Engineer: The target is an ACT domain-containing protein from Gudongella, possibly just one domain of it, and the binder is a nanobody.

Target sequence: MTKTLHAMVKNGPESLMRITGLMKRRGCEVKSLRLELDEDSSMSTLVITLGANDDEMDNIIMQMRRFQDVFQLIEKYN

Starting nanobody: EVQLVESGGGVVQPGGSLRLSCVASRILDPYSFLAWYRQTPGNQRDWLATIDSSGNSNYADSVKGRFTVSRDNAKNTVYLQMNSLRPEDTALYYCRDAFNKYWGQGTLVTVSS

Structure prediction before any mutation:
Amino acid sequence: MTKTLHAMVKNGPESLMRITGLMKRRGCEVKSLRLELDEDSSMSTLVITLGANDDEMDNIIMQMRRFQDVFQLIEKYN
Amino acid sequence: EVQLVESGGGVVQPGGSLRLSCVASRILDPYSFLAWYRQTPGNQRDWLATIDSSGNSNYADSVKGRFTVSRDNAKNTVYLQMNSLRPEDTALYYCRDAFNKYWGQGTLVTVSS
Repeated sequence: MTKTLHAMVKNGPESLMRITGLMKRRGCEVKSLRLELDEDSSMSTLVITLGANDDEMDNIIMQMRRFQDVFQLIEKYN
Repeated sequence: EVQLVESGGGVVQPGGSLRLSCVASRILDPYSFLAWYRQTPGNQRDWLATIDSSGNSNYADSVKGRFTVSRDNAKNTVYLQMNSLRPEDTALYYCRDAFNKYWGQGTLVTVSS
């Protein structure tokens, strides 16, 4: 399945490294990724589109929500 | 484009409370976050709080426990309840969709005795 996630993250580049590391470890397909830093360098917005099977998608989202520097995470419904 | 209009600013004494409003000109994208920021003269805007379409919220450490963000989807409005106000909370307050670059005029909050 394909799902787009919208997130607000702290320390954008470091958060991106952790998130993409998770994707690599799980063999998740990253279809697109966009990170925009804000004027407050500690906060960024991330839009990421993933491909995975249904069970793996749920696990990935749950793990992303547990990252200390992921402040908000919204799933785009298909 | 969506326009967001801030209101509810004013002058309050230290320890006081104030509720700010952020009204959208049209229905917001359900996948967006609304965020509150504040700015003092000569400085960049500081992030304060976010709220998503489901009502989940997060706060900067400087305001956690004193400020509460809430959302009324029927009114297309987000609120910032500010309690235990301090002089350092004096600023121009802005509401924005976190994924857009558009800034409104802001609403001024002055905390002084």

How does this design sit on the target?

Analyst: The prediction cannot place it reliably. All structures and binding effects here are inferred by computation, not observed. Residues are numbered sequentially along each chain, without an antibody numbering scheme. Each trial is compared with the reference, the best design so far, which is initially this one.

Engineer: Take T50K with S53G, both in the nanobody's CDR2. Is binding stronger or weaker?

Analyst: Weaker, as predicted. The pair adds a long, positive side chain and a more flexible backbone, but neither design has a dependable pose, so contacts cannot explain the drop.

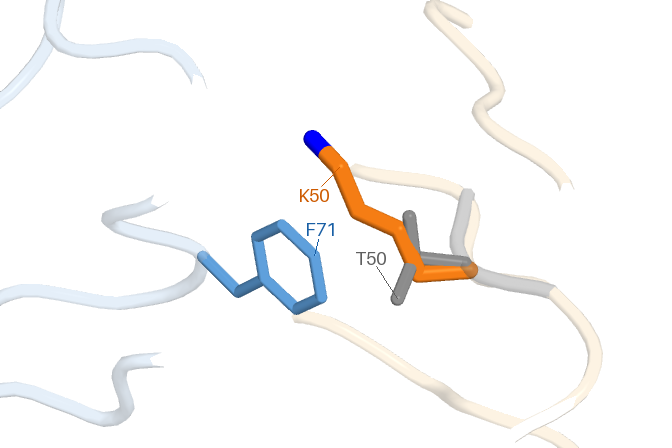
T50K near target Phe71, with the old binder laid onto the new pose; in close-ups the old side chain is gray, the new one orange and target residues blue. Each close-up shows one of several predicted models, with close polar atoms joined by dashes; the text counts only contacts that most of the models share.

Engineer: Does D52N, also in CDR2, undermine the reference?

Analyst: Yes, predicted binding falls. Asparagine keeps aspartate's shape without its charge. With placement still uncertain, I cannot tie that charge to a target partner.

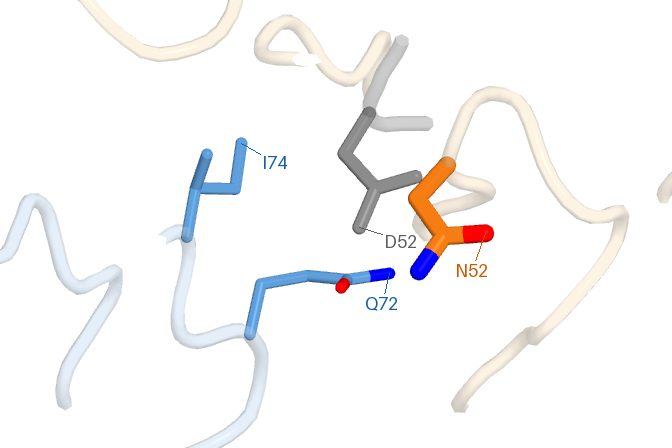
D52N with target Gln72 and Ile74.

Engineer: Should I prioritize N58Y, in the same loop?

Analyst: No, expected binding declines. A large aromatic ring replaces a small amide, and the nanobody still finds no definite site.

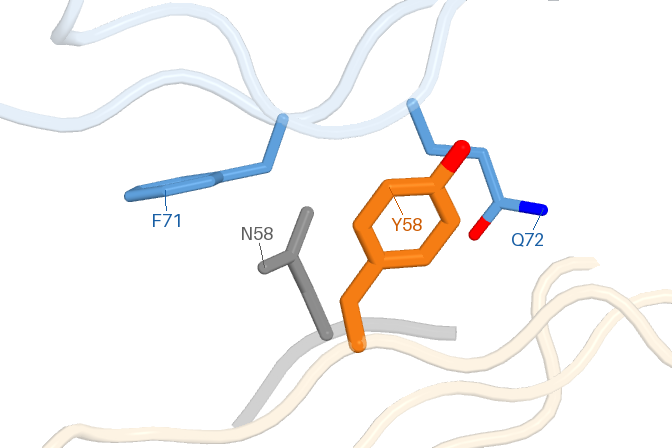
N58Y with target Phe71 and Gln72.

Engineer: Characterise the outcome of F33K in CDR1.

Analyst: Impaired binding in the model. The substitution trades a hydrophobic ring for a flexible, charged chain, though there are no trustworthy contacts to compare.

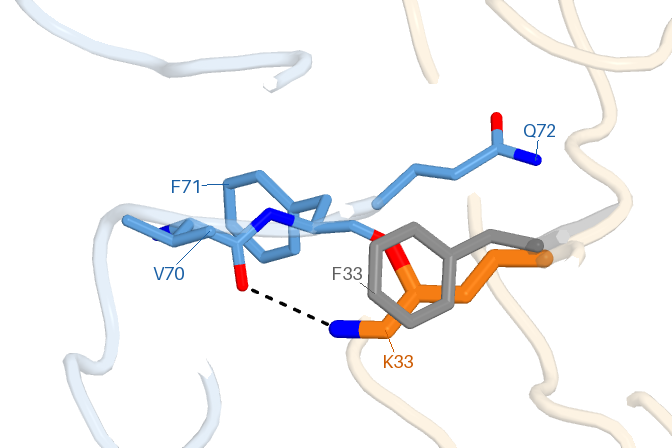
F33K with target Val70, Phe71 and Gln72, the old binder laid onto the new pose.

Engineer: Stronger or weaker for R96P in CDR3?

Analyst: Predicted weaker. Proline removes a positive charge and constrains the backbone. The pose remains unresolved, so either could matter.

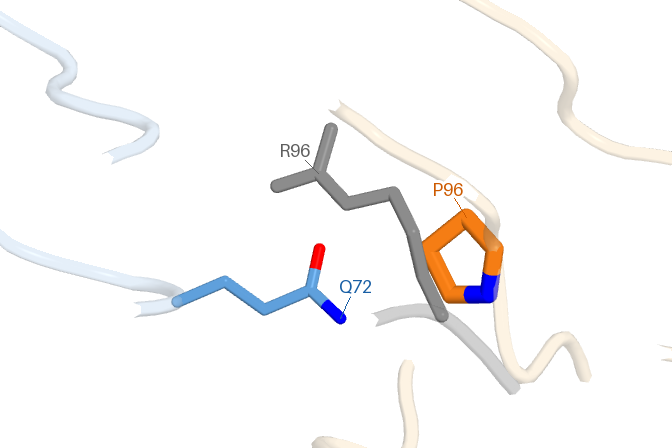
R96P with target Gln72, the old binder laid onto the new pose.

Engineer: Does Y31L in CDR1 set the design back?

Analyst: Yes, computed binding drops. Leucine stays hydrophobic but lacks tyrosine's ring and hydroxyl. No clear interface emerges to explain the result.

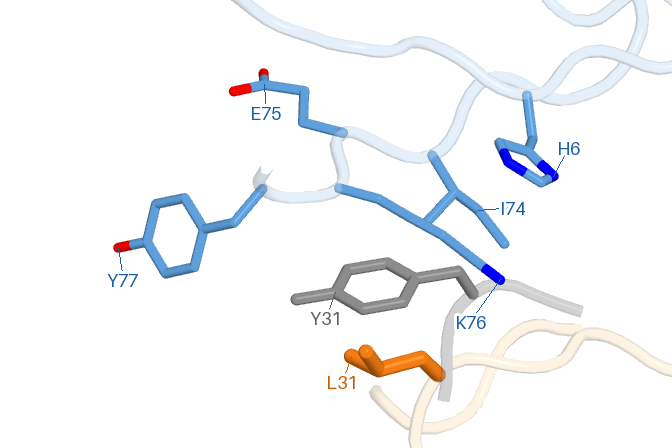
Y31L with target His6 and Ile74 through Tyr77.

Engineer: Is I51S in CDR2 worth prioritizing?

Analyst: No, it is expected to bind less well. This position often helps fill a nanobody's core, which a small, polar serine might loosen, but that is conjecture without a settled pose.

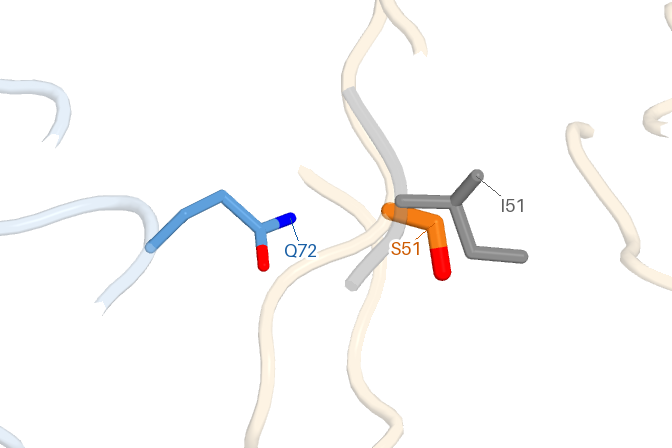
I51S with target Gln72, the old binder laid onto the new pose.

Engineer: How would you describe Y31L combined with F33Y?

Analyst: Impaired predicted binding. Adding a hydroxyl to the ring at nanobody position 33 does not rescue the leucine variant, and the docking stays too uncertain to say why.

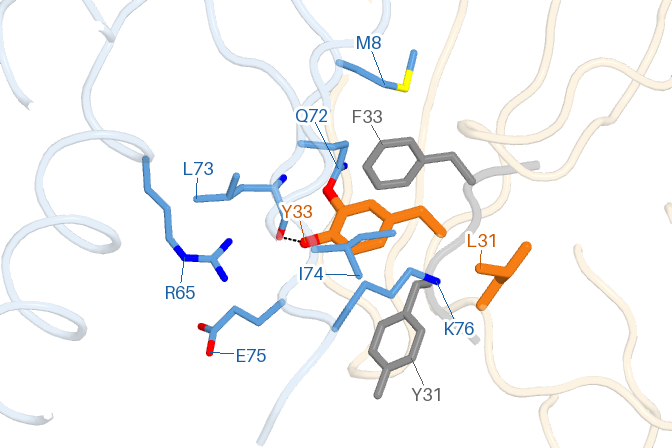
F33Y and Y31L with target Met8, Arg65 and Gln72 through Lys76.

Engineer: And N58Y with R96Y: stronger or weaker?

Analyst: Weaker in the model. Tyrosines are common in antibody interfaces, yet these two produce no credible pose to interpret. The starting design remains the reference.

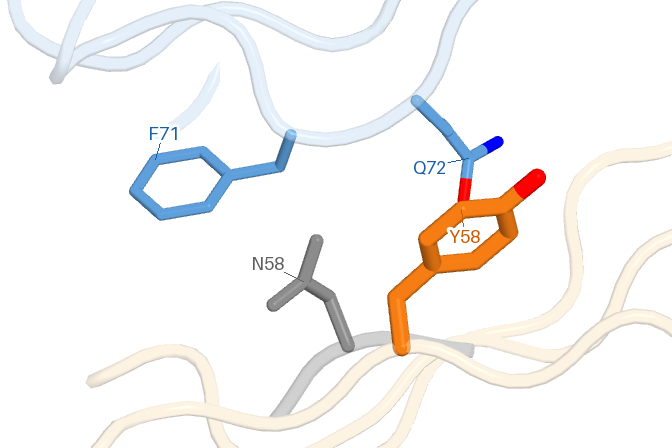
N58Y with target Phe71 and Gln72.

Engineer: Does P30D in CDR1 undermine the reference?

Analyst: No, it improves predicted binding and becomes the new reference. The nanobody now has a definable pose, although its Asp30 makes no consistent contact with the target. Contacts at that position therefore don't explain the gain. Removing proline may let the loop adopt a more suitable shape.

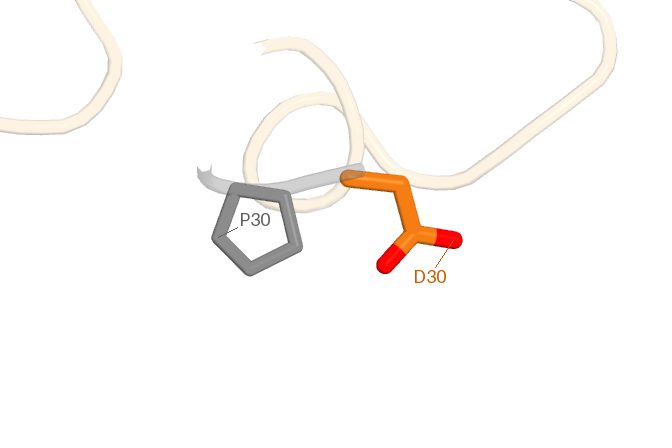
P30D, with no target residue near enough to draw.

Engineer: Should I prioritize F99V with K101Q, both in CDR3?

Analyst: Yes, predicted binding rises sharply, and both carry forward. Nanobody Phe99 lies against target His6, Thr45 and Val47. The smaller Val99 keeps only His6 of those, but gains a backbone hydrogen bond to target Arg34. Nanobody Lys101 has no lasting partner, whereas Gln101 rests against target Glu36.

Contacts shift elsewhere too. The framework's Tyr37 leaves target Ser41 to lie against Asp38 and hydrogen-bond with it, while framework Gln44 meets target Glu39. Nanobody Trp47 loses contact with target Phe71, and nanobody Asn58 loses its hydrogen bond to that residue's backbone. I infer that the nanobody reseats itself, engaging the target's acidic loop more fully. Neither substitution is tested alone, so they share the credit.

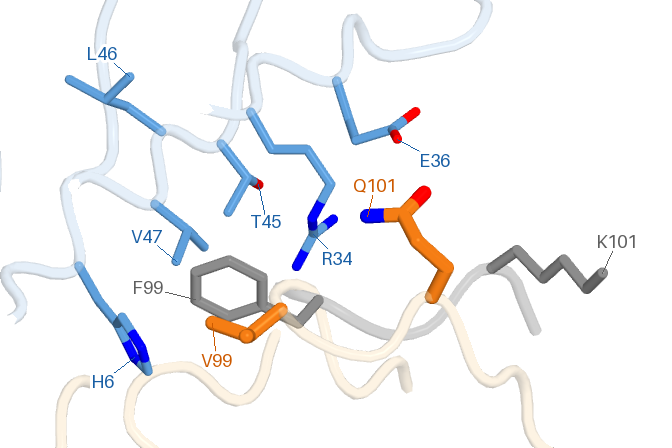
F99V and K101Q with target His6, Arg34, Glu36 and Thr45 through Val47.

Engineer: Characterise D29Q in CDR1 together with D52H in CDR2.

Analyst: Severely impaired binding, by prediction. In the reference, nanobody Asp29 only grazes target Lys76, while nanobody Asp52 hydrogen-bonds to target Gln72 and sits against Ile74. The variant loses its defined pose. A bulkier histidine may not fit there, but the pair also removes two negative charges, and the effects cannot be separated.

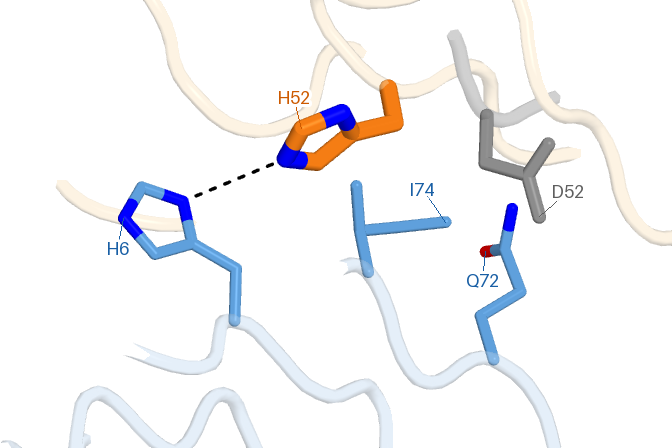
D52H with target His6, Gln72 and Ile74.

Engineer: Which word fits S54E with S57V in CDR2, stronger or weaker?

Analyst: Stronger in the prediction, so this becomes the reference. Nanobody Ser54 just brushes target Ile74, while Glu54 settles against it, plausibly using the carbon stretch of its longer side chain. Val57 has only marginal contact with target Gln72, like the serine it replaces. The added packing may explain the gain, though neither substitution is isolated.

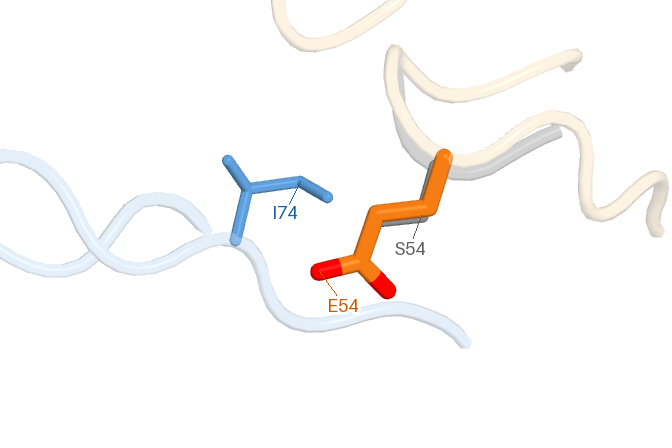
S54E with target Ile74.

Engineer: Does N100G in CDR3 undermine what the reference does well?

Analyst: No, its computed binding keeps pace. Neither asparagine nor glycine holds a regular target contact, which fits a side chain that contributes little. With no gain, the reference keeps Asn100.

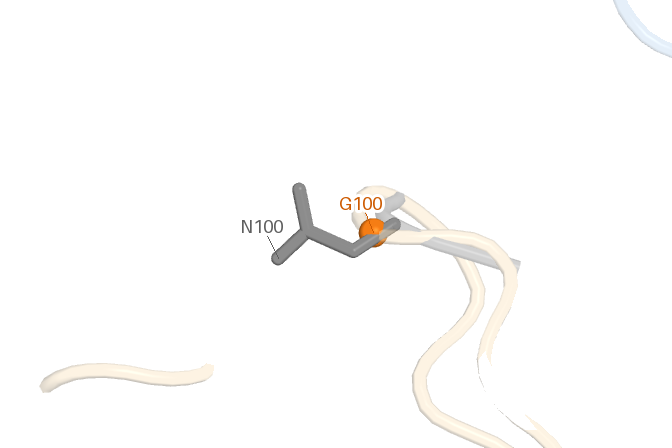
N100G, with no target residue near enough to draw.

Engineer: Should I prioritize I51H with N58V in CDR2?

Analyst: No, expected binding falls steeply. Nanobody Ile51 hardly reaches target Gln72, and nanobody Asn58 in this reference lies against target Phe71. After the substitutions, no reliable pose survives. Histidine might disturb the loop's support, or branched valine might fit poorly beside the target's ring.

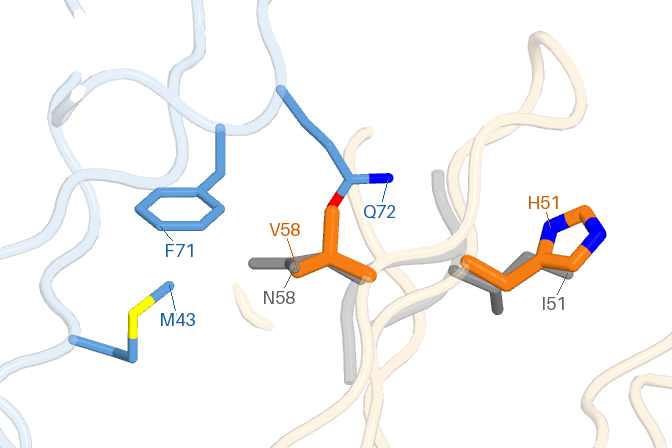
N58V and I51H with target Met43, Phe71 and Gln72.

Engineer: Describe the outcome of S32G in CDR1 with N56S in CDR2.

Analyst: Heavily impaired predicted binding. Nanobody Ser32 hydrogen-bonds to target His6 and nestles against it and Ile74, while nanobody Asn56 makes a backbone hydrogen bond with target Gln72. The variant cannot be placed with confidence. Glycine removes the hydroxyl and adds flexibility, a plausible cause, though Ser56 may also change how its loop meets the target.

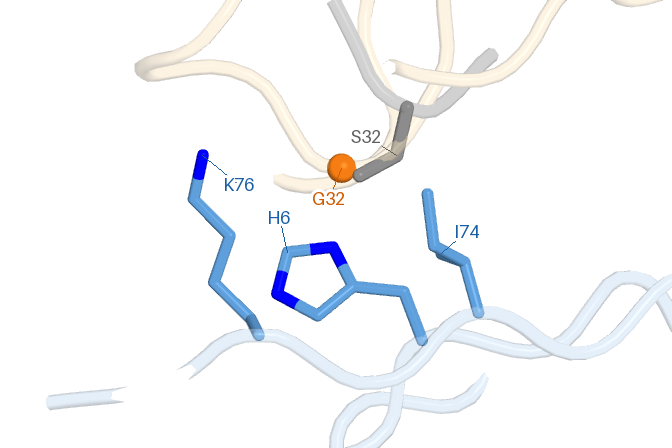
S32G with target His6, Ile74 and Lys76.

Engineer: Stronger or weaker for F33Q in CDR1 plus T50E in CDR2?

Analyst: Much weaker, the model predicts. Nanobody Phe33 covers target His6, Ala7, Met8, Gln72 and Ile74. Nanobody Thr50 adjoins Met8 and Gln72, with a backbone hydrogen bond to the latter. The pose dissolves in the variant. A polar amide and a charged carboxylate probably suit this partly hydrophobic strand surface poorly, but their shares are unknown.

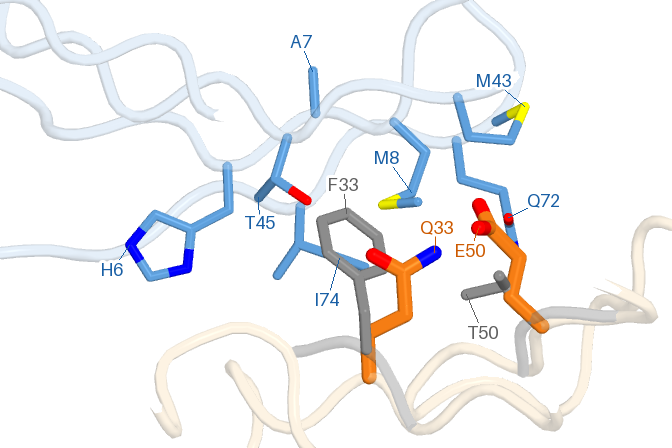
F33Q and T50E with target His6, Ala7, Met8, Met43, Thr45, Gln72 and Ile74, the variant laid onto the earlier design's pose.

Engineer: Does D30E with F33V, both in CDR1, undermine the reference?

Analyst: Yes, predicted binding drops greatly and the pose becomes indeterminate. Nanobody Asp30 only skims target Lys76, and glutamate keeps its charge. Valine is hydrophobic but much smaller than Phe33, so I suspect it cannot span the same patch. A contribution from Glu30 cannot be excluded.

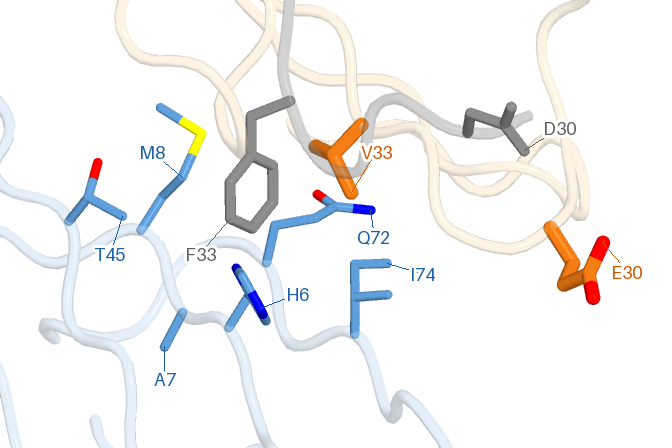
F33V and D30E with target His6, Ala7, Met8, Thr45, Gln72 and Ile74.

Engineer: Which design comes out best overall?

Analyst: The one carrying P30D, S54E, S57V, F99V and K101Q. Its predicted binding is far better than the start's, and its interface is modelled with confidence.

Final nanobody: EVQLVESGGGVVQPGGSLRLSCVASRILDDYSFLAWYRQTPGNQRDWLATIDSEGNVNYADSVKGRFTVSRDNAKNTVYLQMNSLRPEDTALYYCRDAVNQYWGQGTLVTVSS

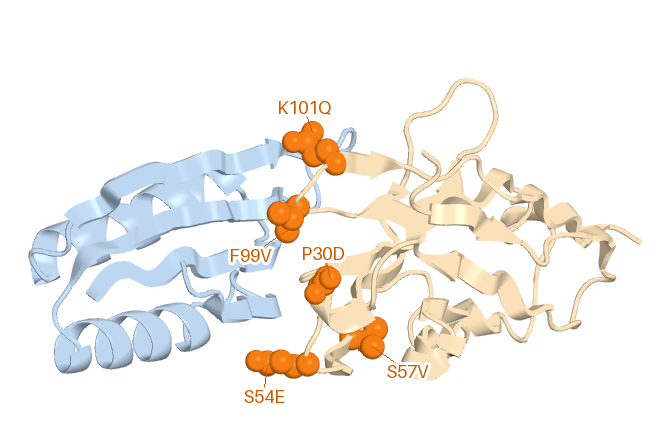
The final complex, with the target pale blue, the binder pale orange and side chains that differ from the start as orange spheres.

Engineer: What does this target want from a binder?

Analyst: The predictions favor covering its strand surface while engaging the neighboring acidic loop. On the strands, they favor nanobody Phe33 across target His6, Met8 and Ile74, flanked by small, polar Ser32 and Thr50. In CDR2, Asp52 and Glu54 meet target Ile74, Asn56 bonds to Gln72, and Asn58 lies against Phe71. In CDR3, the favored pair is compact Val99, by target His6 and Arg34, and neutral Gln101, by Glu36.

At the loop, positive charges and hydrogen-bond donors fit. Nanobody Arg96 forms a salt bridge with target Asp38, which Tyr37 also bonds to, and framework Arg45 forms one with Glu39. Nanobody Gln44 touches target Glu39 and Asp40, and Trp47 rests on Met43. Nanobody Asp46 sits near the like-charged target Asp40, a possible but untested liability.

The predictions favor aspartate over proline at nanobody position 30 and tolerate glycine at 100. They discourage replacing Phe33, Thr50, Ile51, Asp52, Asn58 or Arg96, or pairing S32G with N56S. That evidence comes from paired substitutions or uncertain poses, so the need for each individual side chain remains an inference.